# Mutating an antibody against a Fusarium RanBP2-type domain-containing protein

Our target was a RanBP2-type domain-containing protein from Fusarium, possibly a single domain of it: MAEKKPAPTIKVRDNLLYWKCNQTLQDNSTCGSFNEIKFNQCKDCKSRRGVGDDGTDAYGTKIAKLVSVNNTKGEELWQYNTEE

Our starting binder was this antibody Fv: VH: QVQLVQSGAEVKKPGASVKVSCKASGYTFLSSTISWVRQAPGQGIEWMGWINPYFGNTNYAQKVQGRVTMTTDRSTSTAYMDLRSLRSDDTAVYYCARRGYRKVGGITIFTVFDVWGQGTTVTVSS VL: DVVMTQSPLSLPVTLGQPASISCRSSQSLLLPNGINYLNWFQQRPGQSPRRLIYKASNRSSGVPDRFSGSGSGTDFTLKISRVEAEDVGFYYCMQDYTVSYTFGGGTKVEIK

Here is the predicted structure of the unmutated complex.
Amino acid sequence: MAEKKPAPTIKVRDNLLYWKCNQTLQDNSTCGSFNEIKFNQCKDCKSRRGVGDDGTDAYGTKIAKLVSVNNTKGEELWQYNTEE
Amino acid sequence: QVQLVQSGAEVKKPGASVKVSCKASGYTFLSSTISWVRQAPGQGIEWMGWINPYFGNTNYAQKVQGRVTMTTDRSTSTAYMDLRSLRSDDTAVYYCARRGYRKVGGITIFTVFDVWGQGTTVTVSS
Amino acid sequence: DVVMTQSPLSLPVTLGQPASISCRSSQSLLLPNGINYLNWFQQRPGQSPRRLIYKASNRSSGVPDRFSGSGSGTDFTLKISRVEAEDVGFYYCMQDYTVSYTFGGGTKVEIK
Repeated sequence: MAEKKPAPTIKVRDNLLYWKCNQTLQDNSTCGSFNEIKFNQCKDCKSRRGVGDDGTDAYGTKIAKLVSVNNTKGEELWQYNTEE
Repeated sequence: QVQLVQSGAEVKKPGASVKVSCKASGYTFLSSTISWVRQAPGQGIEWMGWINPYFGNTNYAQKVQGRVTMTTDRSTSTAYMDLRSLRSDDTAVYYCARRGYRKVGGITIFTVFDVWGQGTTVTVSS
Repeated sequence: DVVMTQSPLSLPVTLGQPASISCRSSQSLLLPNGINYLNWFQQRPGQSPRRLIYKASNRSSGVPDRFSGSGSGTDFTLKISRVEAEDVGFYYCMQDYTVSYTFGGGTKVEIK
């Protein structure tokens, strides 16, 4: 029985605790820093959280991907790997 | 020979503004953020905020929020800190310091305050 | 804001003897990648601060090996294995775990 991914959502689940910054730096390397979910700026490279960044649990395991950002409304859509 | 060279000392009256500059050399200016800190006479160090010259975003300490503006000029590799509505308790030495990154064995390492400016004394008195 | 508490506030030391400075944070500074976001700075009299230690235990370039940092989570220590006269001054811990940085209150090291 194949696992289905849920639709993207603005909901931040209780286990979405960090995000991993995938910002490309000037030398083409990837930032890779972990940040608490409540902060939308990376503590290391200072970029804003954006499409392609990973959502993780307390252990750093990827559980979601940020797939859409609406800066005007402040809304972010997360694609979770699994249903709740 | 990475350097941050700051503008000279300032004497101001309460209610005035001061703008301190921090000129960077010896590295790629856009690859690092600049923080500003201050130290009142006989006191510890207080962080005021940072600016990222590449993205243009800032973050300010709550104590100075609303009174401070940090900017950069990439053509001159210079960061600026503008503090308005000065009070006597703004008397301090103001420092700029950078946060950059480098690669060690293919791993990105971010460094905080690895280089400091020489400091700028701002005196606010009647 | 993350509160950083240093002890002692004043540390008189004898030349050639070890010294130890404690820093405690109001929350863990350890992230899932195993990195602690805690730094140590030295400020000699009349000088700009300089960084001694970053990421809890990494010595900055040009810092003598008598300086070492240790600790994880909320409790961190800076050690000087044998104090020299040039080590007089103030020492500060600082967290960069959040986007709003905070410093400890400082520890004055003096020869006695």

Numbering runs sequentially along each chain. Every structure, and every gain, loss or tie, was computed rather than measured.

The site was mostly loops. The antibody sat over target Lys43, Asp44 and Lys46, with its heavy chain reaching toward Leu25 through Cys31, and its light chain toward the strand residues Tyr18, Phe34 and Glu36.

## Light Y97S

Set against the starting design, light Y97S was predicted to bind far better. In CDR-L3, the tyrosine had packed against and hydrogen-bonded to target Glu36, while its backbone bonded to Lys43. Serine only grazed Lys43, but light Gln27 took over Glu36, light Tyr101 bonded to the Lys43 backbone, and the heavy Thr58 backbone bonded to Gln41. Although light Tyr37 lost Asp44, removing the ring may have let the interface settle. This mutant became the running best.

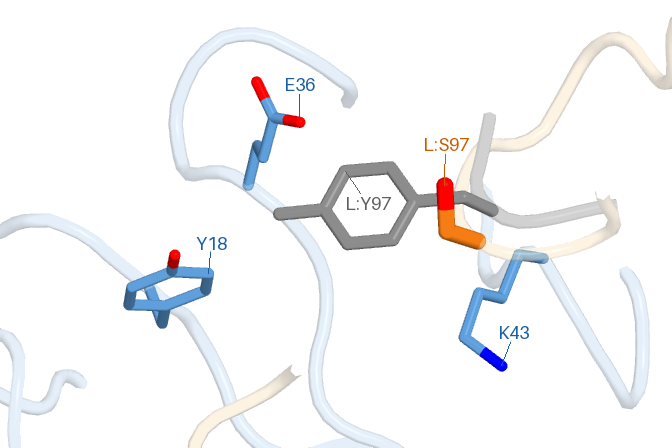
Light Y97S near target Tyr18, Glu36 and Lys43, with the old side chain gray, the new one orange and target residues blue. In every panel, a dashed line is a polar contact in that particular model; some don't hold up in repeat predictions, and the text doesn't count them.

## Heavy T58Q

The computed effect of heavy T58Q on binding was negligible. In CDR-H2, the backbone bond to target Gln41 faded to a glancing contact, suggesting that it mattered little. Threonine stayed.

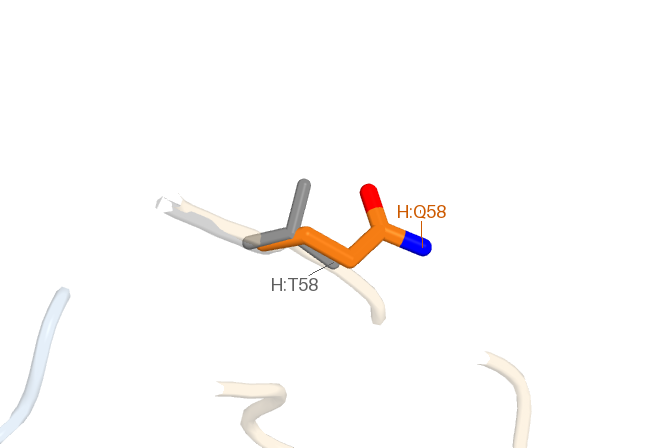
Heavy T58Q, with no target residue close enough to be drawn.

## Light Y37M

With light Y37M, predicted affinity sank below the running best. This CDR-L1 tyrosine had packed against target Lys43. Methionine hardly reached it, and light Leu31 lost it too. A flat ring probably supported the lysine's hydrocarbon stem better than a flexible chain did.

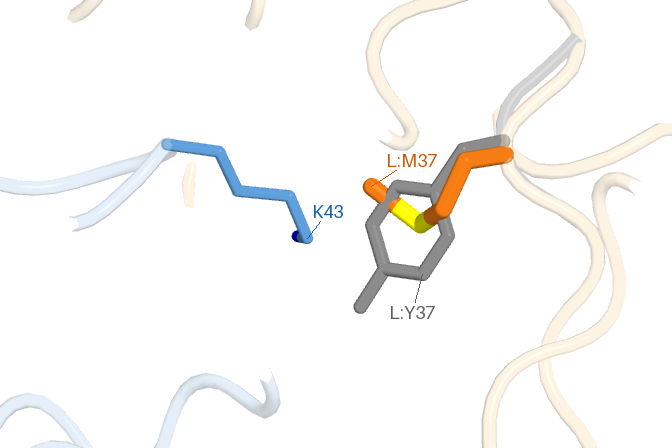
Light Y37M beside target Lys43.

## Heavy L30P, F55I and F110M

Together, heavy L30P, F55I and F110M made for a worse binder in the model. Position 30 remained peripheral, position 55 lost its packing on target Gln23, and methionine at 110 kept Asp44 but traded Cys31 for Leu25. No single mutation could be blamed, and none was kept.

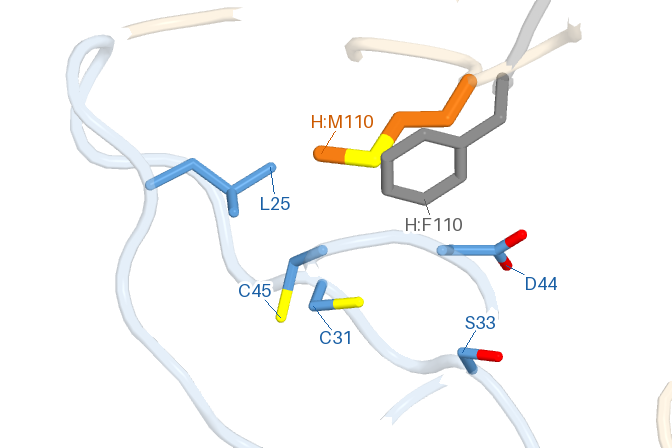
Heavy F110M among target Leu25, Cys31, Asp44 and Cys45.

## Light Y101F

When the binder carried light Y101F, its predicted affinity fell steeply. The CDR-L3 tyrosine had hydrogen-bonded to target Lys46 and the Lys43 backbone. Phenylalanine, lacking the hydroxyl, ended up against Ala58 and Tyr59 in a different pose. That hydroxyl apparently helped fix the antibody's position.

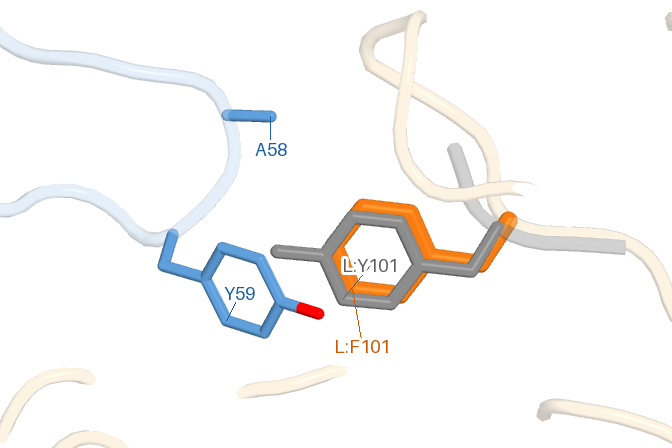
Light Y101F near target Ala58 and Tyr59, with the old binder laid onto the new pose.

## Heavy T33S

Compared with the running best, heavy T33S came out superior in predicted binding. Both side chains at this CDR-H1 position packed on target Lys46, so the local contacts did not explain the gain, although heavy Thr108 picked up a hydrogen bond to Ser29. Serine was carried forward.

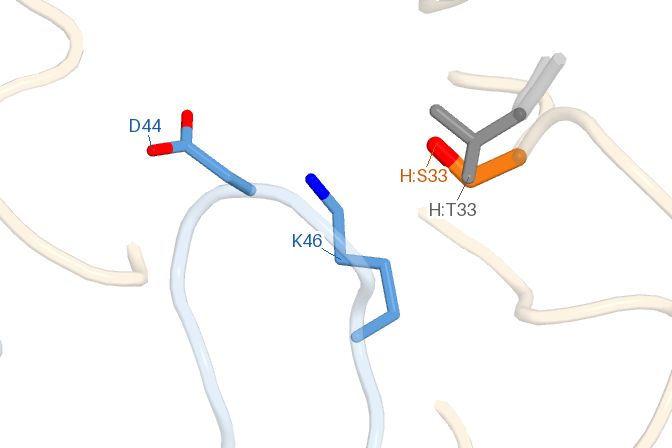
Heavy T33S near target Asp44 and Lys46.

## Heavy F110K

The effect of heavy F110K was a drop in modelled binding. The CDR-H3 phenylalanine had covered target Leu25, Cys31, Asp44 and Cys45. Lysine formed a salt bridge with Asp44 and a hydrogen bond to the Cys31 backbone, but these probably could not repay the cost of putting a charge into a largely nonpolar patch.

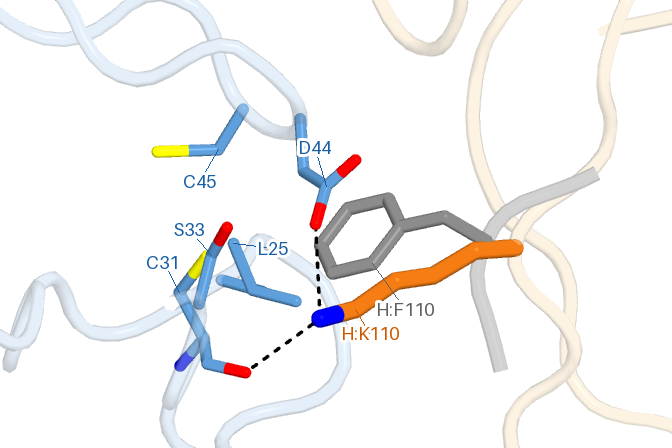
Heavy F110K among target Leu25, Cys31, Asp44 and Cys45.

## Heavy S33T, F55L and R99E

With heavy S33T, F55L and R99E, predicted affinity rose above the running best. In CDR-H3, Arg99 had paired with target Asp44 but stood close to the positive Lys46. Glutamate turned that repulsion into a salt bridge. Leu55 also packed on Lys46, where phenylalanine had only brushed Ser47, and the restored Thr33 kept its Lys46 contact. Charge matching was a plausible explanation, but the mutations were not separated. All three entered the running best.

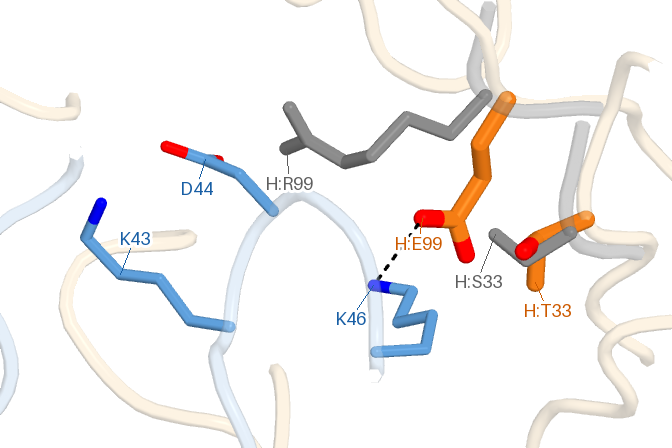
Heavy R99E and S33T near target Lys43, Asp44 and Lys46.

## Heavy S31D, light L31K and light S97G

Heavy S31D with light L31K and S97G made for a poorer predicted binder. Light Lys31 gained a salt bridge to target Glu36 and kept Lys43, but gave up the leucine's packing on Tyr18. The other two positions remained marginal. Lost nonpolar packing or a looser glycine-containing loop could have contributed, and the set was dropped.

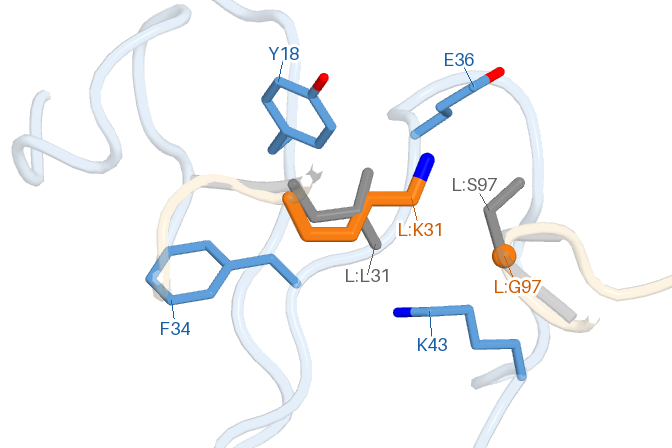
Light L31K and S97G near target Tyr18, Phe34, Glu36 and Lys43.

## Heavy Y101V

When the binder carried heavy Y101V, its predicted affinity held steady. This CDR-H3 tyrosine had packed on target Leu25 and Asp27 and bonded to the backbone of Gln26 and Asp27. Valine made no lasting contact, so those interactions apparently contributed little overall. Tyrosine stayed.

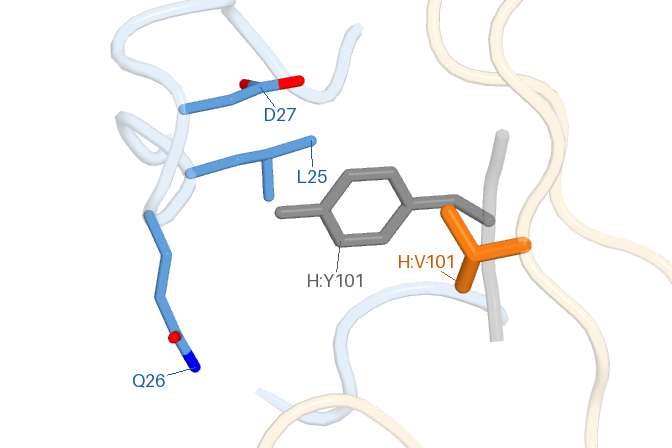
Heavy Y101V near target Leu25, Gln26 and Asp27.

## Heavy T33K, heavy T108I and light V99Y

Set against the running best, heavy T33K and T108I with light V99Y proved far inferior in the prediction. The model could not place the antibody reliably, so we could only speculate. The mutations put a positive charge where heavy Thr33 had met target Lys46, removed the hydroxyl that had bonded to Ser29, and added bulk where light Val99 had fitted against Phe39, Gln41 and Lys43.

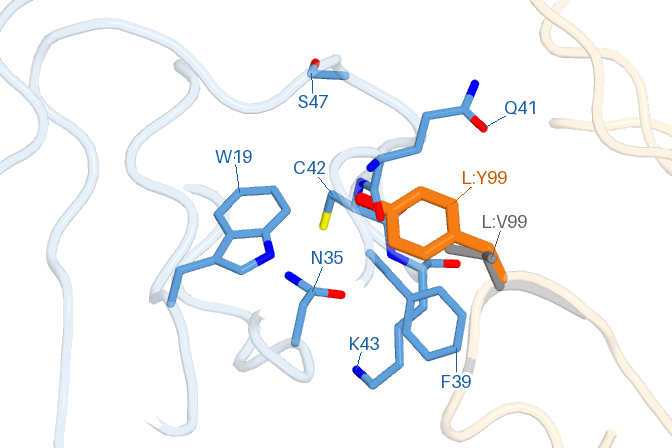
Light V99Y near target Phe39, Gln41 and Lys43, with the mutant laid onto the earlier design's pose.

## Heavy F110I

Heavy F110I left computed binding comparable to the running best. Isoleucine kept only the packing on target Asp44, so the ring's wider coverage seemed dispensable. Given the lysine result, nonpolar character may have mattered more than aromaticity. Phenylalanine stayed.

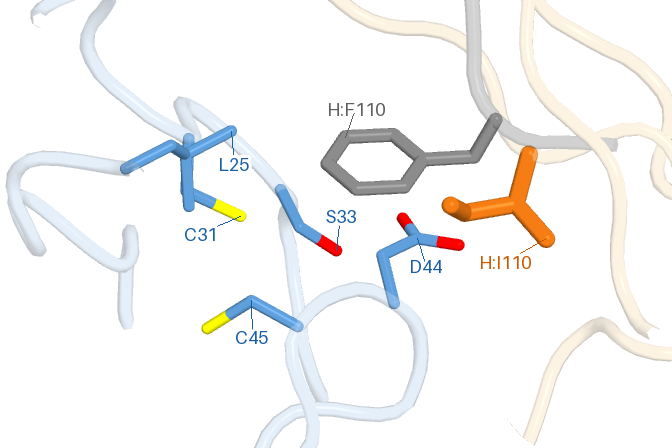
Heavy F110I among target Leu25, Cys31, Asp44 and Cys45.

## Light P32Q

With light P32Q, predicted affinity slipped below the running best. The CDR-L1 proline had rested on target Tyr18, Phe34 and Gly60. Glutamine kept these, reached Tyr59 and bonded to the Ala58 backbone, yet neighbouring light Leu31 lost Lys43. Proline's rigidity may have been worth more than the added contacts.

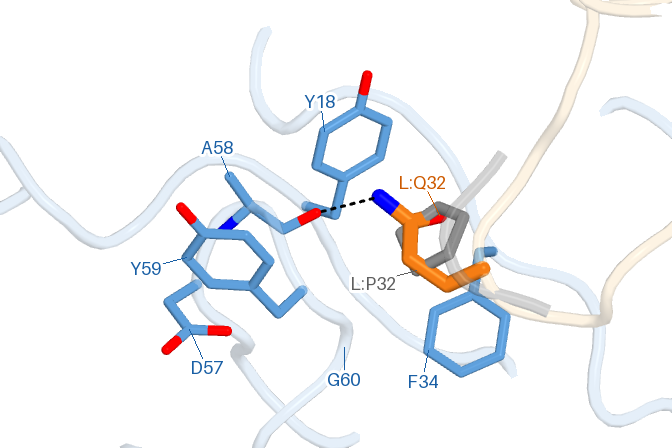
Light P32Q among target Tyr18, Phe34, Ala58, Tyr59 and Gly60.

## Light Y37L

Light Y37L made for a far worse predicted binder, with no trustworthy pose. In the running best, the tyrosine both packed on and hydrogen-bonded to target Lys43. Leucine, like methionine, offered neither ring nor hydroxyl, suggesting that hydrophobicity alone was insufficient here.

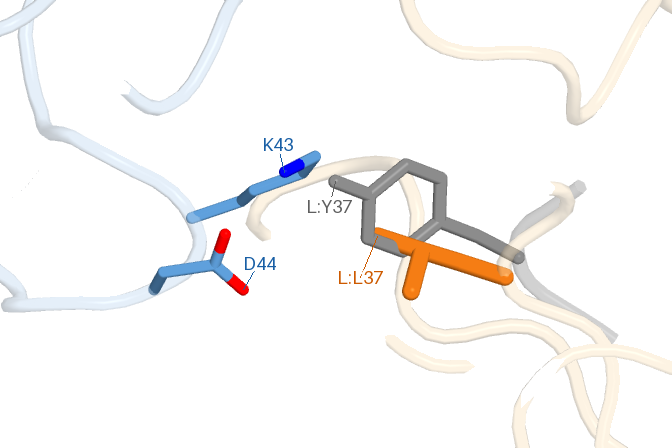
Light Y37L near target Lys43 and Asp44, with the mutant laid onto the earlier design's pose.

## Heavy K103R, light P32V and light S97Y

When the binder carried heavy K103R with light P32V and S97Y, its predicted affinity fell. Heavy Arg103 packed on target Ser29, and light Val32 traded Gly60 for Tyr59. The returning light Tyr97 reclaimed Glu36, while light Gln27 lost it. This agreed with the earlier advantage of serine, although the mutations could not be judged separately.

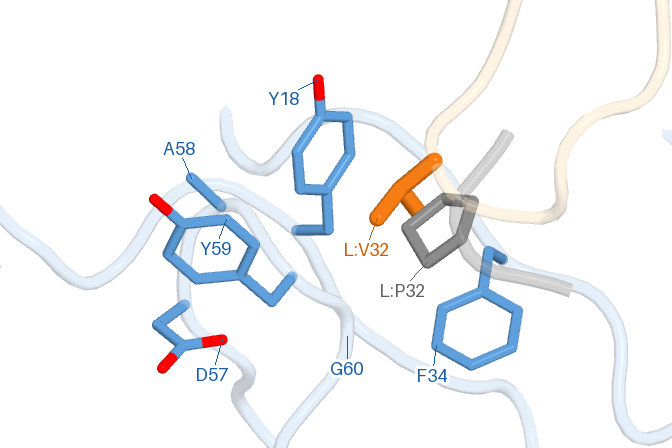
Light P32V among target Tyr18, Phe34, Tyr59 and Gly60.

## Light P32L

Compared with the running best, light P32L was inferior in modelled binding. Leucine kept target Tyr18 and Phe34 but exchanged Gly60 for Tyr59, and light Asn33 lost Phe34. With polar and nonpolar replacements both faring worse, proline's compact, constrained shape seemed the likely advantage.

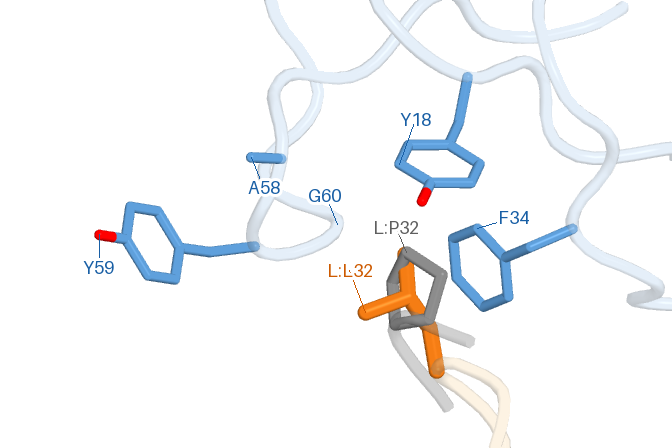
Light P32L among target Tyr18, Phe34, Tyr59 and Gly60.

## Light V99I

Light V99I had no appreciable effect on predicted binding. In CDR-L3, isoleucine retained target Phe39 and Lys43 while losing Gln41. The position evidently tolerated a slightly larger branched side chain, and valine stayed.

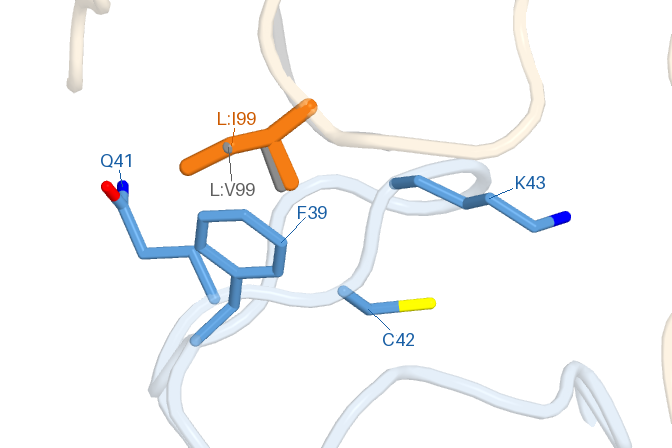
Light V99I near target Phe39, Gln41 and Lys43.

## What this target wanted

The best design overall carried light Y97S, heavy F55L and heavy R99E, with heavy position 33 back at threonine. It had a confidently modelled interface and was predicted to bind far better than the start.

Its sequence was: VH: QVQLVQSGAEVKKPGASVKVSCKASGYTFLSSTISWVRQAPGQGIEWMGWINPYLGNTNYAQKVQGRVTMTTDRSTSTAYMDLRSLRSDDTAVYYCAREGYRKVGGITIFTVFDVWGQGTTVTVSS VL: DVVMTQSPLSLPVTLGQPASISCRSSQSLLLPNGINYLNWFQQRPGQSPRRLIYKASNRSSGVPDRFSGSGSGTDFTLKISRVEAEDVGFYYCMQDSTVSYTFGGGTKVEIK

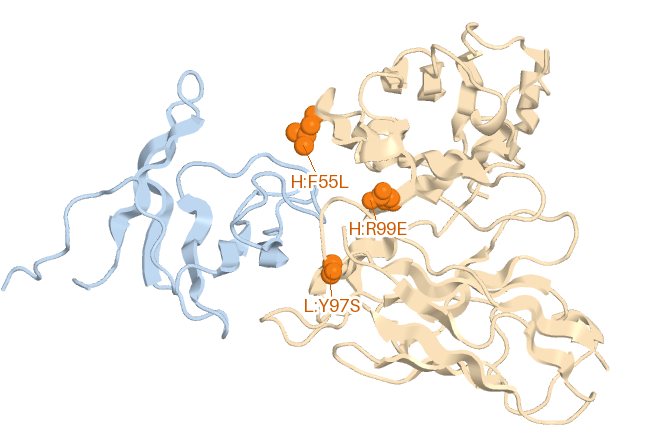
The final complex, with the target pale blue, the binder pale orange and side chains that differ from the start as orange spheres.

The predictions favored building around two target lysines. Lys46 was best served by the hydroxyl of light Tyr101, a small residue at heavy 33, and the combination of heavy Glu99 and Leu55, alongside heavy Trp50, Asn52 and Asn57, which were never varied. Lys43 called for tyrosine at light 37, with valine or isoleucine at light 99.

Around that core, the predictions favored serine over tyrosine at light 97, proline at light 32 against target Tyr18 and Phe34, and phenylalanine or isoleucine at heavy 110. Heavy 58 and heavy 101 tolerated the substitutions tried.

The changes to avoid, by these predictions, were removing the light Tyr101 hydroxyl, replacing light Tyr37 with an aliphatic residue, giving up light Pro32, and placing lysine at heavy 110. A new salt bridge or hydrogen bond was not, by itself, a sign of better predicted binding.